User: The target is a DUF1287 domain-containing protein from Verrucomicrobiales, and the site mixes prolines and leucines with polar side chains and exposed backbone. How can a nanobody cover the greasy parts while satisfying the polar ones?

Target: MLRLHNALIVIFCLASCSVHPSDFTREQRKTIAATRWQIGKTTSYNPSYQRLKYPKGDVPIEGGVCTDVIIRTLRKGHKIDLQKEIHEDMAAHFELYPPLWGLTTPDYNIDHRRVPNIQTYLSRMGWNLPIDQIKTNYQPDDIITCAIGGVTPHIMIVSDRKGISGHWALIHNVAIGVIENDVLFNEKITAPLTGHCRISNKPL

Starting nanobody: EVQLVESGGGQVETGGSLRLSCQASGSNFGLYIMAWFRQRPGKEREFVATIAPGSGSTTYGSSVKGRFTISRDNAKSTVYLQMNSLKPEDTAVYYCYAWYNGVNSWGQGTQVTVSS

Here is the predicted structure of the unmutated complex.
Amino acid sequence: MLRLHNALIVIFCLASCSVHPSDFTREQRKTIAATRWQIGKTTSYNPSYQRLKYPKGDVPIEGGVCTDVIIRTLRKGHKIDLQKEIHEDMAAHFELYPPLWGLTTPDYNIDHRRVPNIQTYLSRMGWNLPIDQIKTNYQPDDIITCAIGGVTPHIMIVSDRKGISGHWALIHNVAIGVIENDVLFNEKITAPLTGHCRISNKPL
Amino acid sequence: EVQLVESGGGQVETGGSLRLSCQASGSNFGLYIMAWFRQRPGKEREFVATIAPGSGSTTYGSSVKGRFTISRDNAKSTVYLQMNSLKPEDTAVYYCYAWYNGVNSWGQGTQVTVSS
Repeated sequence: MLRLHNALIVIFCLASCSVHPSDFTREQRKTIAATRWQIGKTTSYNPSYQRLKYPKGDVPIEGGVCTDVIIRTLRKGHKIDLQKEIHEDMAAHFELYPPLWGLTTPDYNIDHRRVPNIQTYLSRMGWNLPIDQIKTNYQPDDIITCAIGGVTPHIMIVSDRKGISGHWALIHNVAIGVIENDVLFNEKITAPLTGHCRISNKPL
Repeated sequence: EVQLVESGGGQVETGGSLRLSCQASGSNFGLYIMAWFRQRPGKEREFVATIAPGSGSTTYGSSVKGRFTISRDNAKSTVYLQMNSLKPEDTAVYYCYAWYNGVNSWGQGTQVTVSS
């Protein structure tokens, strides 16, 4: 029965080799930890305008909008203060930002909390990627944007866990606080995709 | 970037009307934020009107609200600016603007001249 014993050893080695906890970079792990940390802490969706401290302003951790997941992730995981970065970039380059709200000047209370402004900032940093339906082009720590119902901007972080679909799950706040679920390429939630970004450690 | 081609500019008398058109190249036009800006002689470029993706909610600059109307035809990849009750102050080069996926694009502009 030496062959069966050797086969069992090989089977256990193959099972162990199929689990790759070190497949993710340090940066991916920092992003995912900072994002997943918000589950259970941000438990509501609150779209109300609020005056914030500047820099490093935030609304109470118990609530927020979809963009606050990304803001908090970059602040905690990467020491990037999107409030400051987007406000300063808009002050210097206001015409490059989409004029959806008829504003003539930036507003540090909300500049960073609008999906199109985050998309513009990340693109200006050279971090935007092509948008497609090819699942292998998406990886943990990617930032994804979509238009819910074709009109409502939404923003999400790609997780390091796969769902039943075989796609990476997403971490985001749609309506009921921060959740992690299997909605990448979901026709009701993430269709159409409107943006795909990946943060690089190297400046342009 | 999206290529944008404006048309419909020209000369008109005070109180008259013009309709500008802007044709966009590329796919996914229904997802674009579309806008009009203008540059009057000796002045900085200024916001005129914007139309959101999809159902197309609109916003206007205070100097044109009530007189100008932005609209879009997603099937033709075209945005329009209907300009009514034109004034000499509306004389400018009018620029089409598109924003998609974090990147803006500008047309080359079309001249509108409102004579007294």

Expert: None of these binders has been made or assayed; the structures and binding effects are all predictions. Numbering is sequential along each chain, with no antibody scheme.

Initially, binder I33, F37, F47, T50 and Y97 gather around the target's P98–P99–L100 loop. In CDR3, W99 lies against target P98, P116 and Q119 and hydrogen-bonds to T120.

User: Is the mutant with G54→Y, S55→A and N104→W predicted to bind better than the start?

Expert: No, predicted binding declines sharply. Originally, CDR2's G54 and S55 graze target V151, while CDR3's N104 hydrogen-bonds to the backbone of target E95 and L96. The mutant has no reliable pose, so no single swap can be blamed.

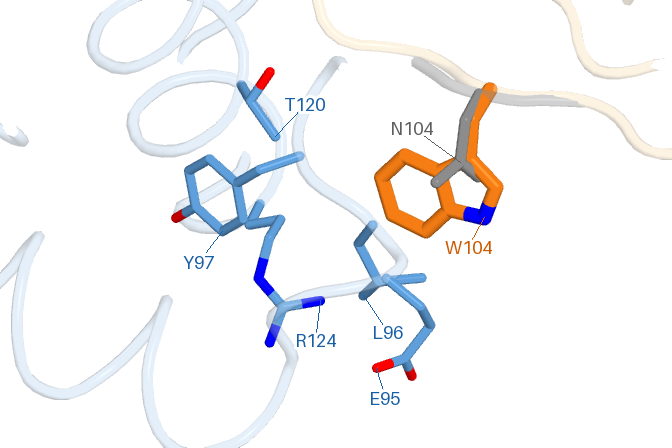
N104→W near target E95, L96 and Y97, with the old side chain gray, the new one orange and target residues blue. Throughout, dashed lines are the polar contacts of just the one model drawn; the text counts only contacts that most of the models share.

User: Is the T50→Y mutant expected to bind less well?

Expert: Yes, it is predicted to bind more weakly. CDR2's T50 rests against target P99 and L100, whereas tyrosine only brushes V151. The nanobody shifts, gaining some contacts but losing those of its I33 and F47 with the proline loop. The ring is probably too bulky here.

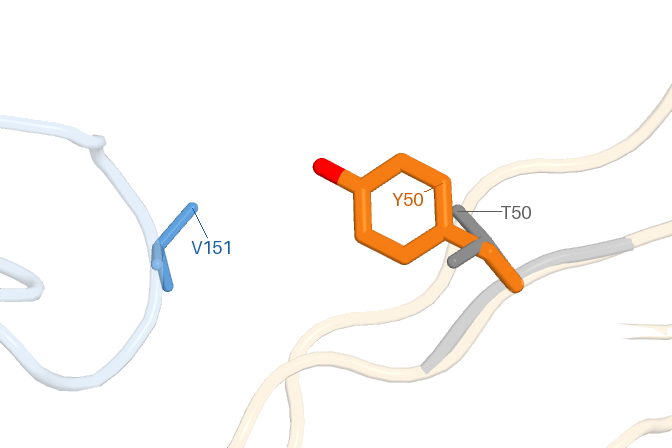
T50→Y near target V151, with the old binder superposed on the new pose.

User: True or false: A52→N, S55→T and V103→R together strengthen predicted binding.

Expert: False; predicted binding gets much weaker. The original residues make only glancing contacts: CDR2's A52 and S55 with target L100 and V151, and CDR3's V103 with target S123 and N128. No dependable pose emerges, and those contacts don't explain why.

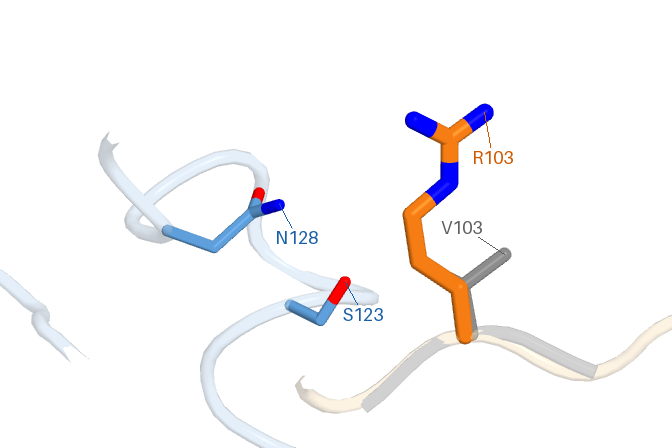
V103→R beside target S123 and N128.

User: What is the expected outcome of G102→R?

Expert: Binding is predicted to be severely impaired. This CDR3 glycine hydrogen-bonds through its backbone to target S123, and with arginine the model finds no convincing placement. So close an approach may leave no room for a long side chain.

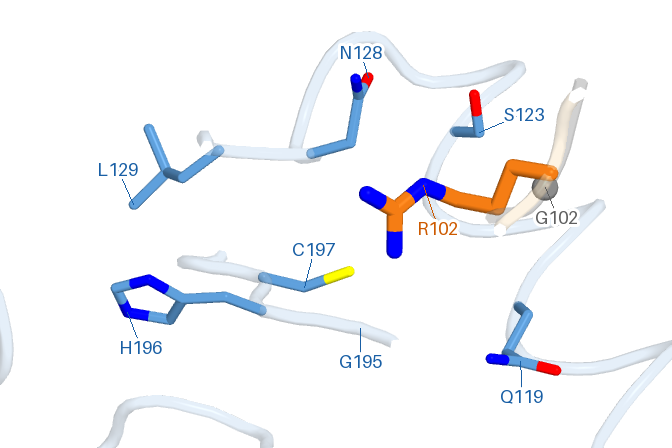
G102→R among target Q119, S123, N128 and L129.

User: Is modelled binding diminished by N104→P?

Expert: No, it is predicted to be enhanced, and this mutant becomes the working design. Proline gives up the hydrogen bonds to the target's E95 and L96 backbone but still leans on L96, and binder W106 now meets target E95. The ring may steady CDR3 while suiting the nonpolar leucine.

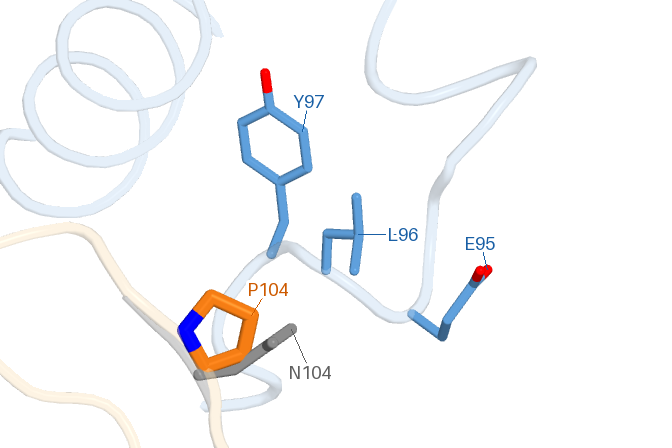
N104→P beside target E95, L96 and Y97.

User: Does A35→P leave predicted binding unchanged?

Expert: No, computed binding falls steeply. A35, at the end of CDR1, only skims target P99, and the mutant lacks a trustworthy pose. Proline removes a backbone NH and might distort the strand supporting this binding face.

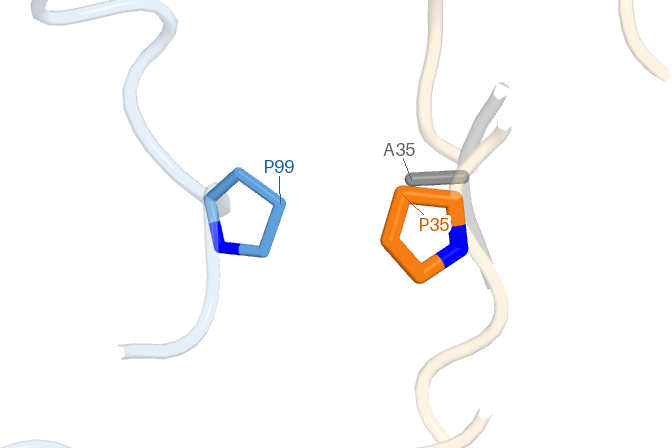
A35→P next to target P99.

User: Does T59→W improve on the working design?

Expert: No, predicted binding is on a par, so T59 stays. This CDR2 position trades a hydrogen bond to the target's L100 backbone for packing against target L100, W101 and G102. Binder T50 gains a bond to the target's P99 backbone but leaves L100, and binder W106 leaves E95. The gains and losses apparently cancel.

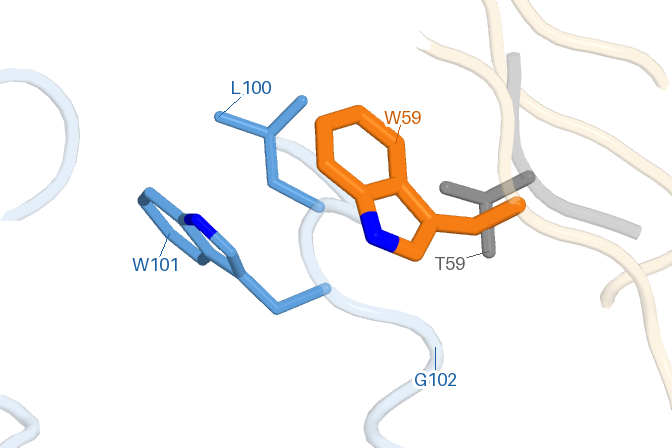
T59→W against target L100, W101 and G102.

User: Is the N101→S mutant expected to bind less well?

Expert: No, better binding is predicted, and the swap is kept. In the working design, CDR3's N101 only loosely touches its target neighbours, including Q119, I131 and T194. Serine hydrogen-bonds to the T194 backbone, suggesting that its short hydroxyl side chain is the right length for this spot.

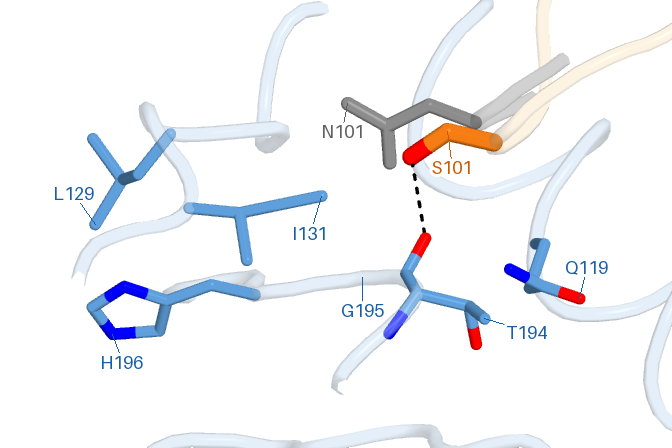
N101→S among target Q119, I131, T194 and G195.

User: True or false: combining A35→V, T50→S and G102→N strengthens predicted binding.

Expert: False; modelled binding is far weaker. Before the swaps, binder A35 and T50 sit at the target's P99, and binder G102 lightly touches the helix bearing Q119, T120 and S123. Afterwards no pose is credible. Crowding at binder position 102 would fit the arginine result, but the three effects can't be separated.

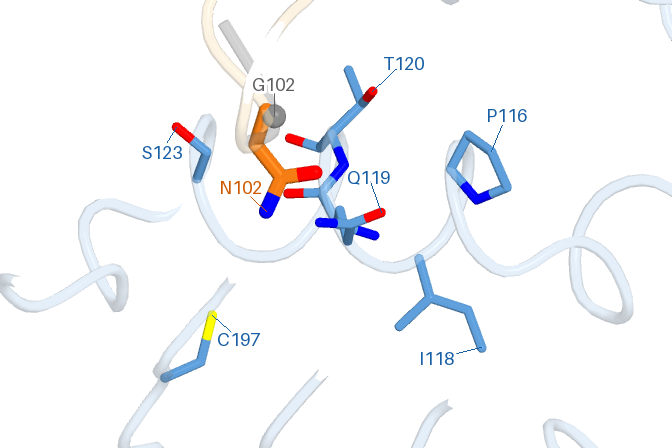
G102→N near target Q119, T120 and S123, with the mutant superposed on the earlier design's pose.

User: What outcome is expected for Y100→F?

Expert: Predicted binding is comparable, and tyrosine is retained. CDR3's Y100 grazes target I131 and L193, while phenylalanine settles against I131. Neither the lost hydroxyl nor the closer packing seems to count for much.

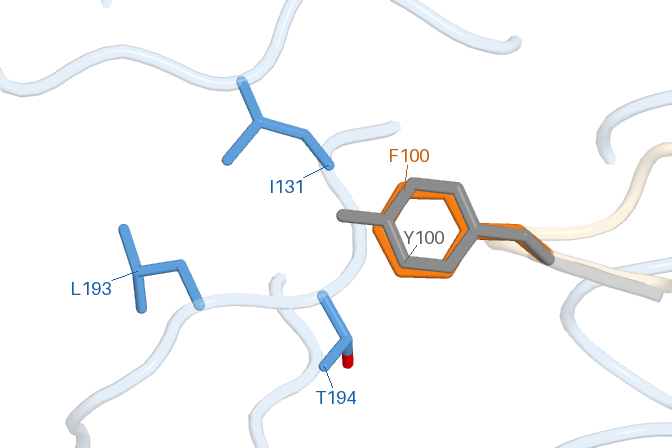
Y100→F near target I131, L193 and T194.

User: Is computed binding diminished in the mutant with G30→S, I33→V and T59→V?

Expert: No, it is predicted to be enhanced, and all three carry forward. In CDR1, position 30 makes no lasting target contact either way, and V33 covers target P98 and L100 as isoleucine does. V59 loses the hydrogen bond to the target's L100 backbone, while binder T50 exchanges L100 packing for a bond to the P99 backbone. The fit around the loop may be better, but no swap earns individual credit.

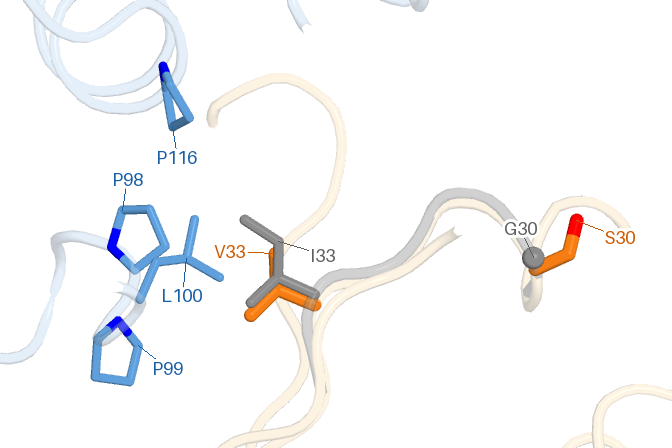
I33→V and G30→S, with target P98, P99, L100 and P116.

User: Do A35→F, S55→V and W99→N leave modelled binding unchanged?

Expert: No, predicted binding drops heavily, and the nanobody docks differently. Binder W99's packing and its hydrogen bond to target T120 give way to a backbone bond from N99 to target T152. Binder position 35 moves from target P99 to skim Y45 and V174, and V55 has no stable partner. Losing the broad indole is a plausible cause, though it isn't isolated.

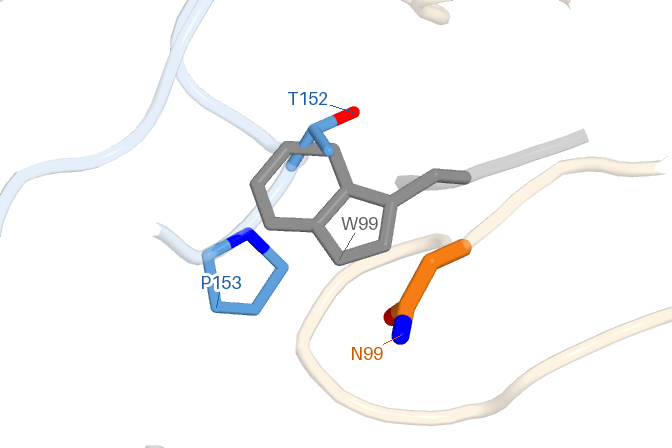
W99→N near target T152 and P153, with the old binder superposed on the new pose.

User: Does the mutant with A52→E, S101→N and P104→R improve on the working design?

Expert: No, computed binding declines greatly. Binder E52 presses on target L100, placing a charge beside a greasy side chain. N101 bonds to the backbone of target L129 instead of T194, and R104 has only a faint hold on target L96. Binder V33 leaves target P98, while target E95 loses both binder W106 and a salt bridge with framework R45. Any of these could contribute.

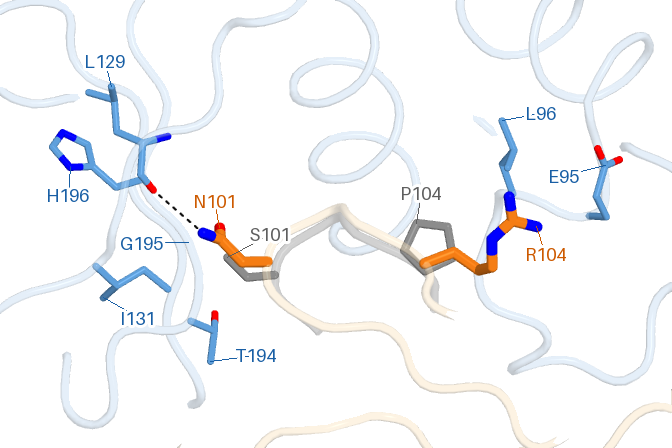
S101→N and P104→R, with target E95, L96, L129, I131 and T194.

User: Is the S101→I mutant expected to bind less well?

Expert: Yes, its predicted binding is weaker. Isoleucine lies against target I131 and T194 but cannot make serine's hydrogen bond to the T194 backbone. The added nonpolar contact apparently fails to compensate.

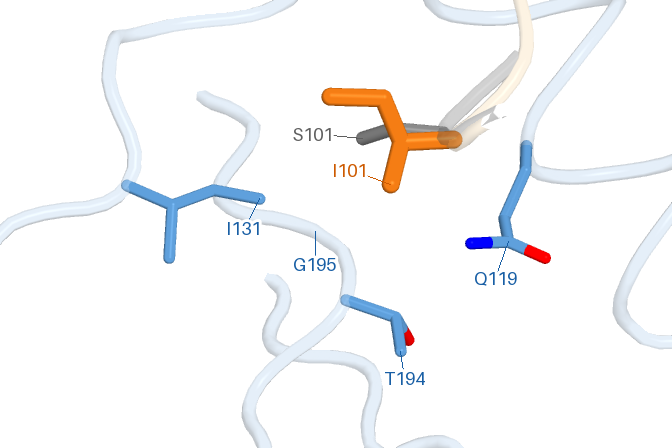
S101→I beside target Q119, I131 and T194.

User: True or false: S101→K strengthens computed binding.

Expert: False; predicted binding weakens. Lysine rests on target I131, and the bond to T194 disappears. Asparagine, isoleucine and lysine all trail serine, which suggests that this position rewards a small donor placed to meet that backbone.

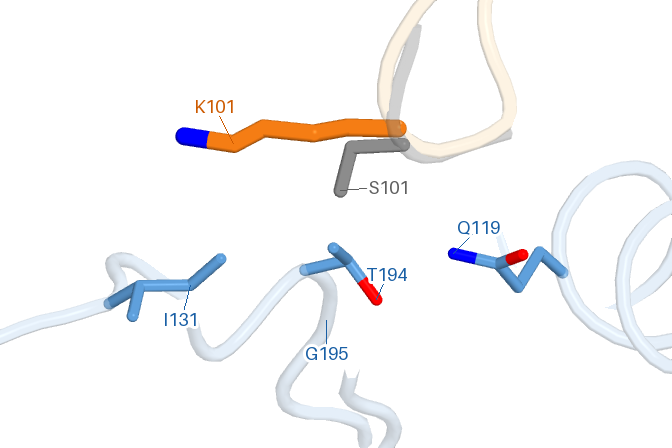
S101→K beside target Q119, I131 and T194.

User: What is the expected outcome of Y97→R?

Expert: Binding is expected to be comparable, so the swap is not adopted. The binder's Y97, at the base of CDR3, packs against target P99 and hydrogen-bonds to the backbone of the target's own Y97. Arginine bonds to the target's E95 backbone instead. Binder W99 gains target L96 but loses P116, binder F37 leaves P99, and the R45 salt bridge breaks. The rearrangement seems to balance out.

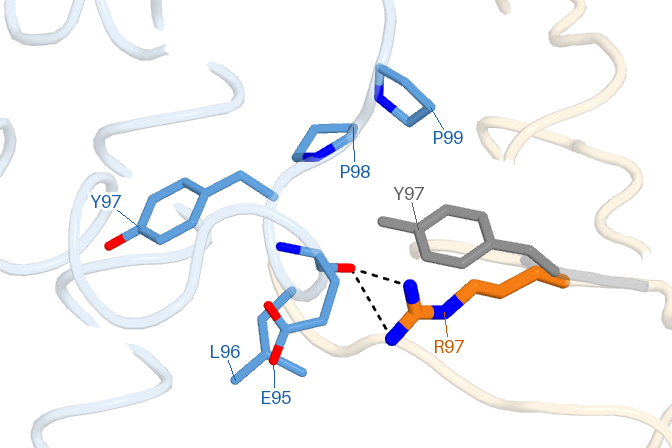
Binder Y97→R along target E95, L96, Y97, P98 and P99.

User: Which design is best overall, and what does this target want?

Expert: The best carries G30→S, I33→V, T59→V, N101→S and N104→P. It has a confidently modelled interface and is predicted to bind far better than the start.

Final nanobody: EVQLVESGGGQVETGGSLRLSCQASGSNFSLYVMAWFRQRPGKEREFVATIAPGSGSTVYGSSVKGRFTISRDNAKSTVYLQMNSLKPEDTAVYYCYAWYSGVPSWGQGTQVTVSS

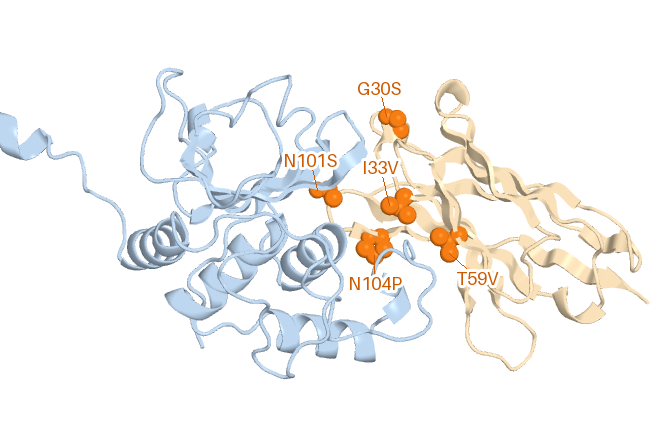
The final complex, with the target pale blue, the binder pale orange and side chains that differ from the start as orange spheres.

The predictions favor a close, largely nonpolar cradle for target P98, P99 and L100, built from binder V33, F37, F47, T50 and Y97. Binder W99 spans from that loop to the target's P116–T120 helix, and L31 covers target P192. The preferred designs have a small hydrogen-bond donor, serine, at binder position 101 for the target's T194 backbone, and proline at 104 against target L96, with binder R45 and W106 meeting E95.

Binder positions 59, 97 and 100 tolerate the alternatives tried. The predictions argue against tyrosine at 50, proline at 35, arginine in place of G102, and larger side chains at 101. Replacing W99 also looks risky, though that evidence comes only from a combined mutant.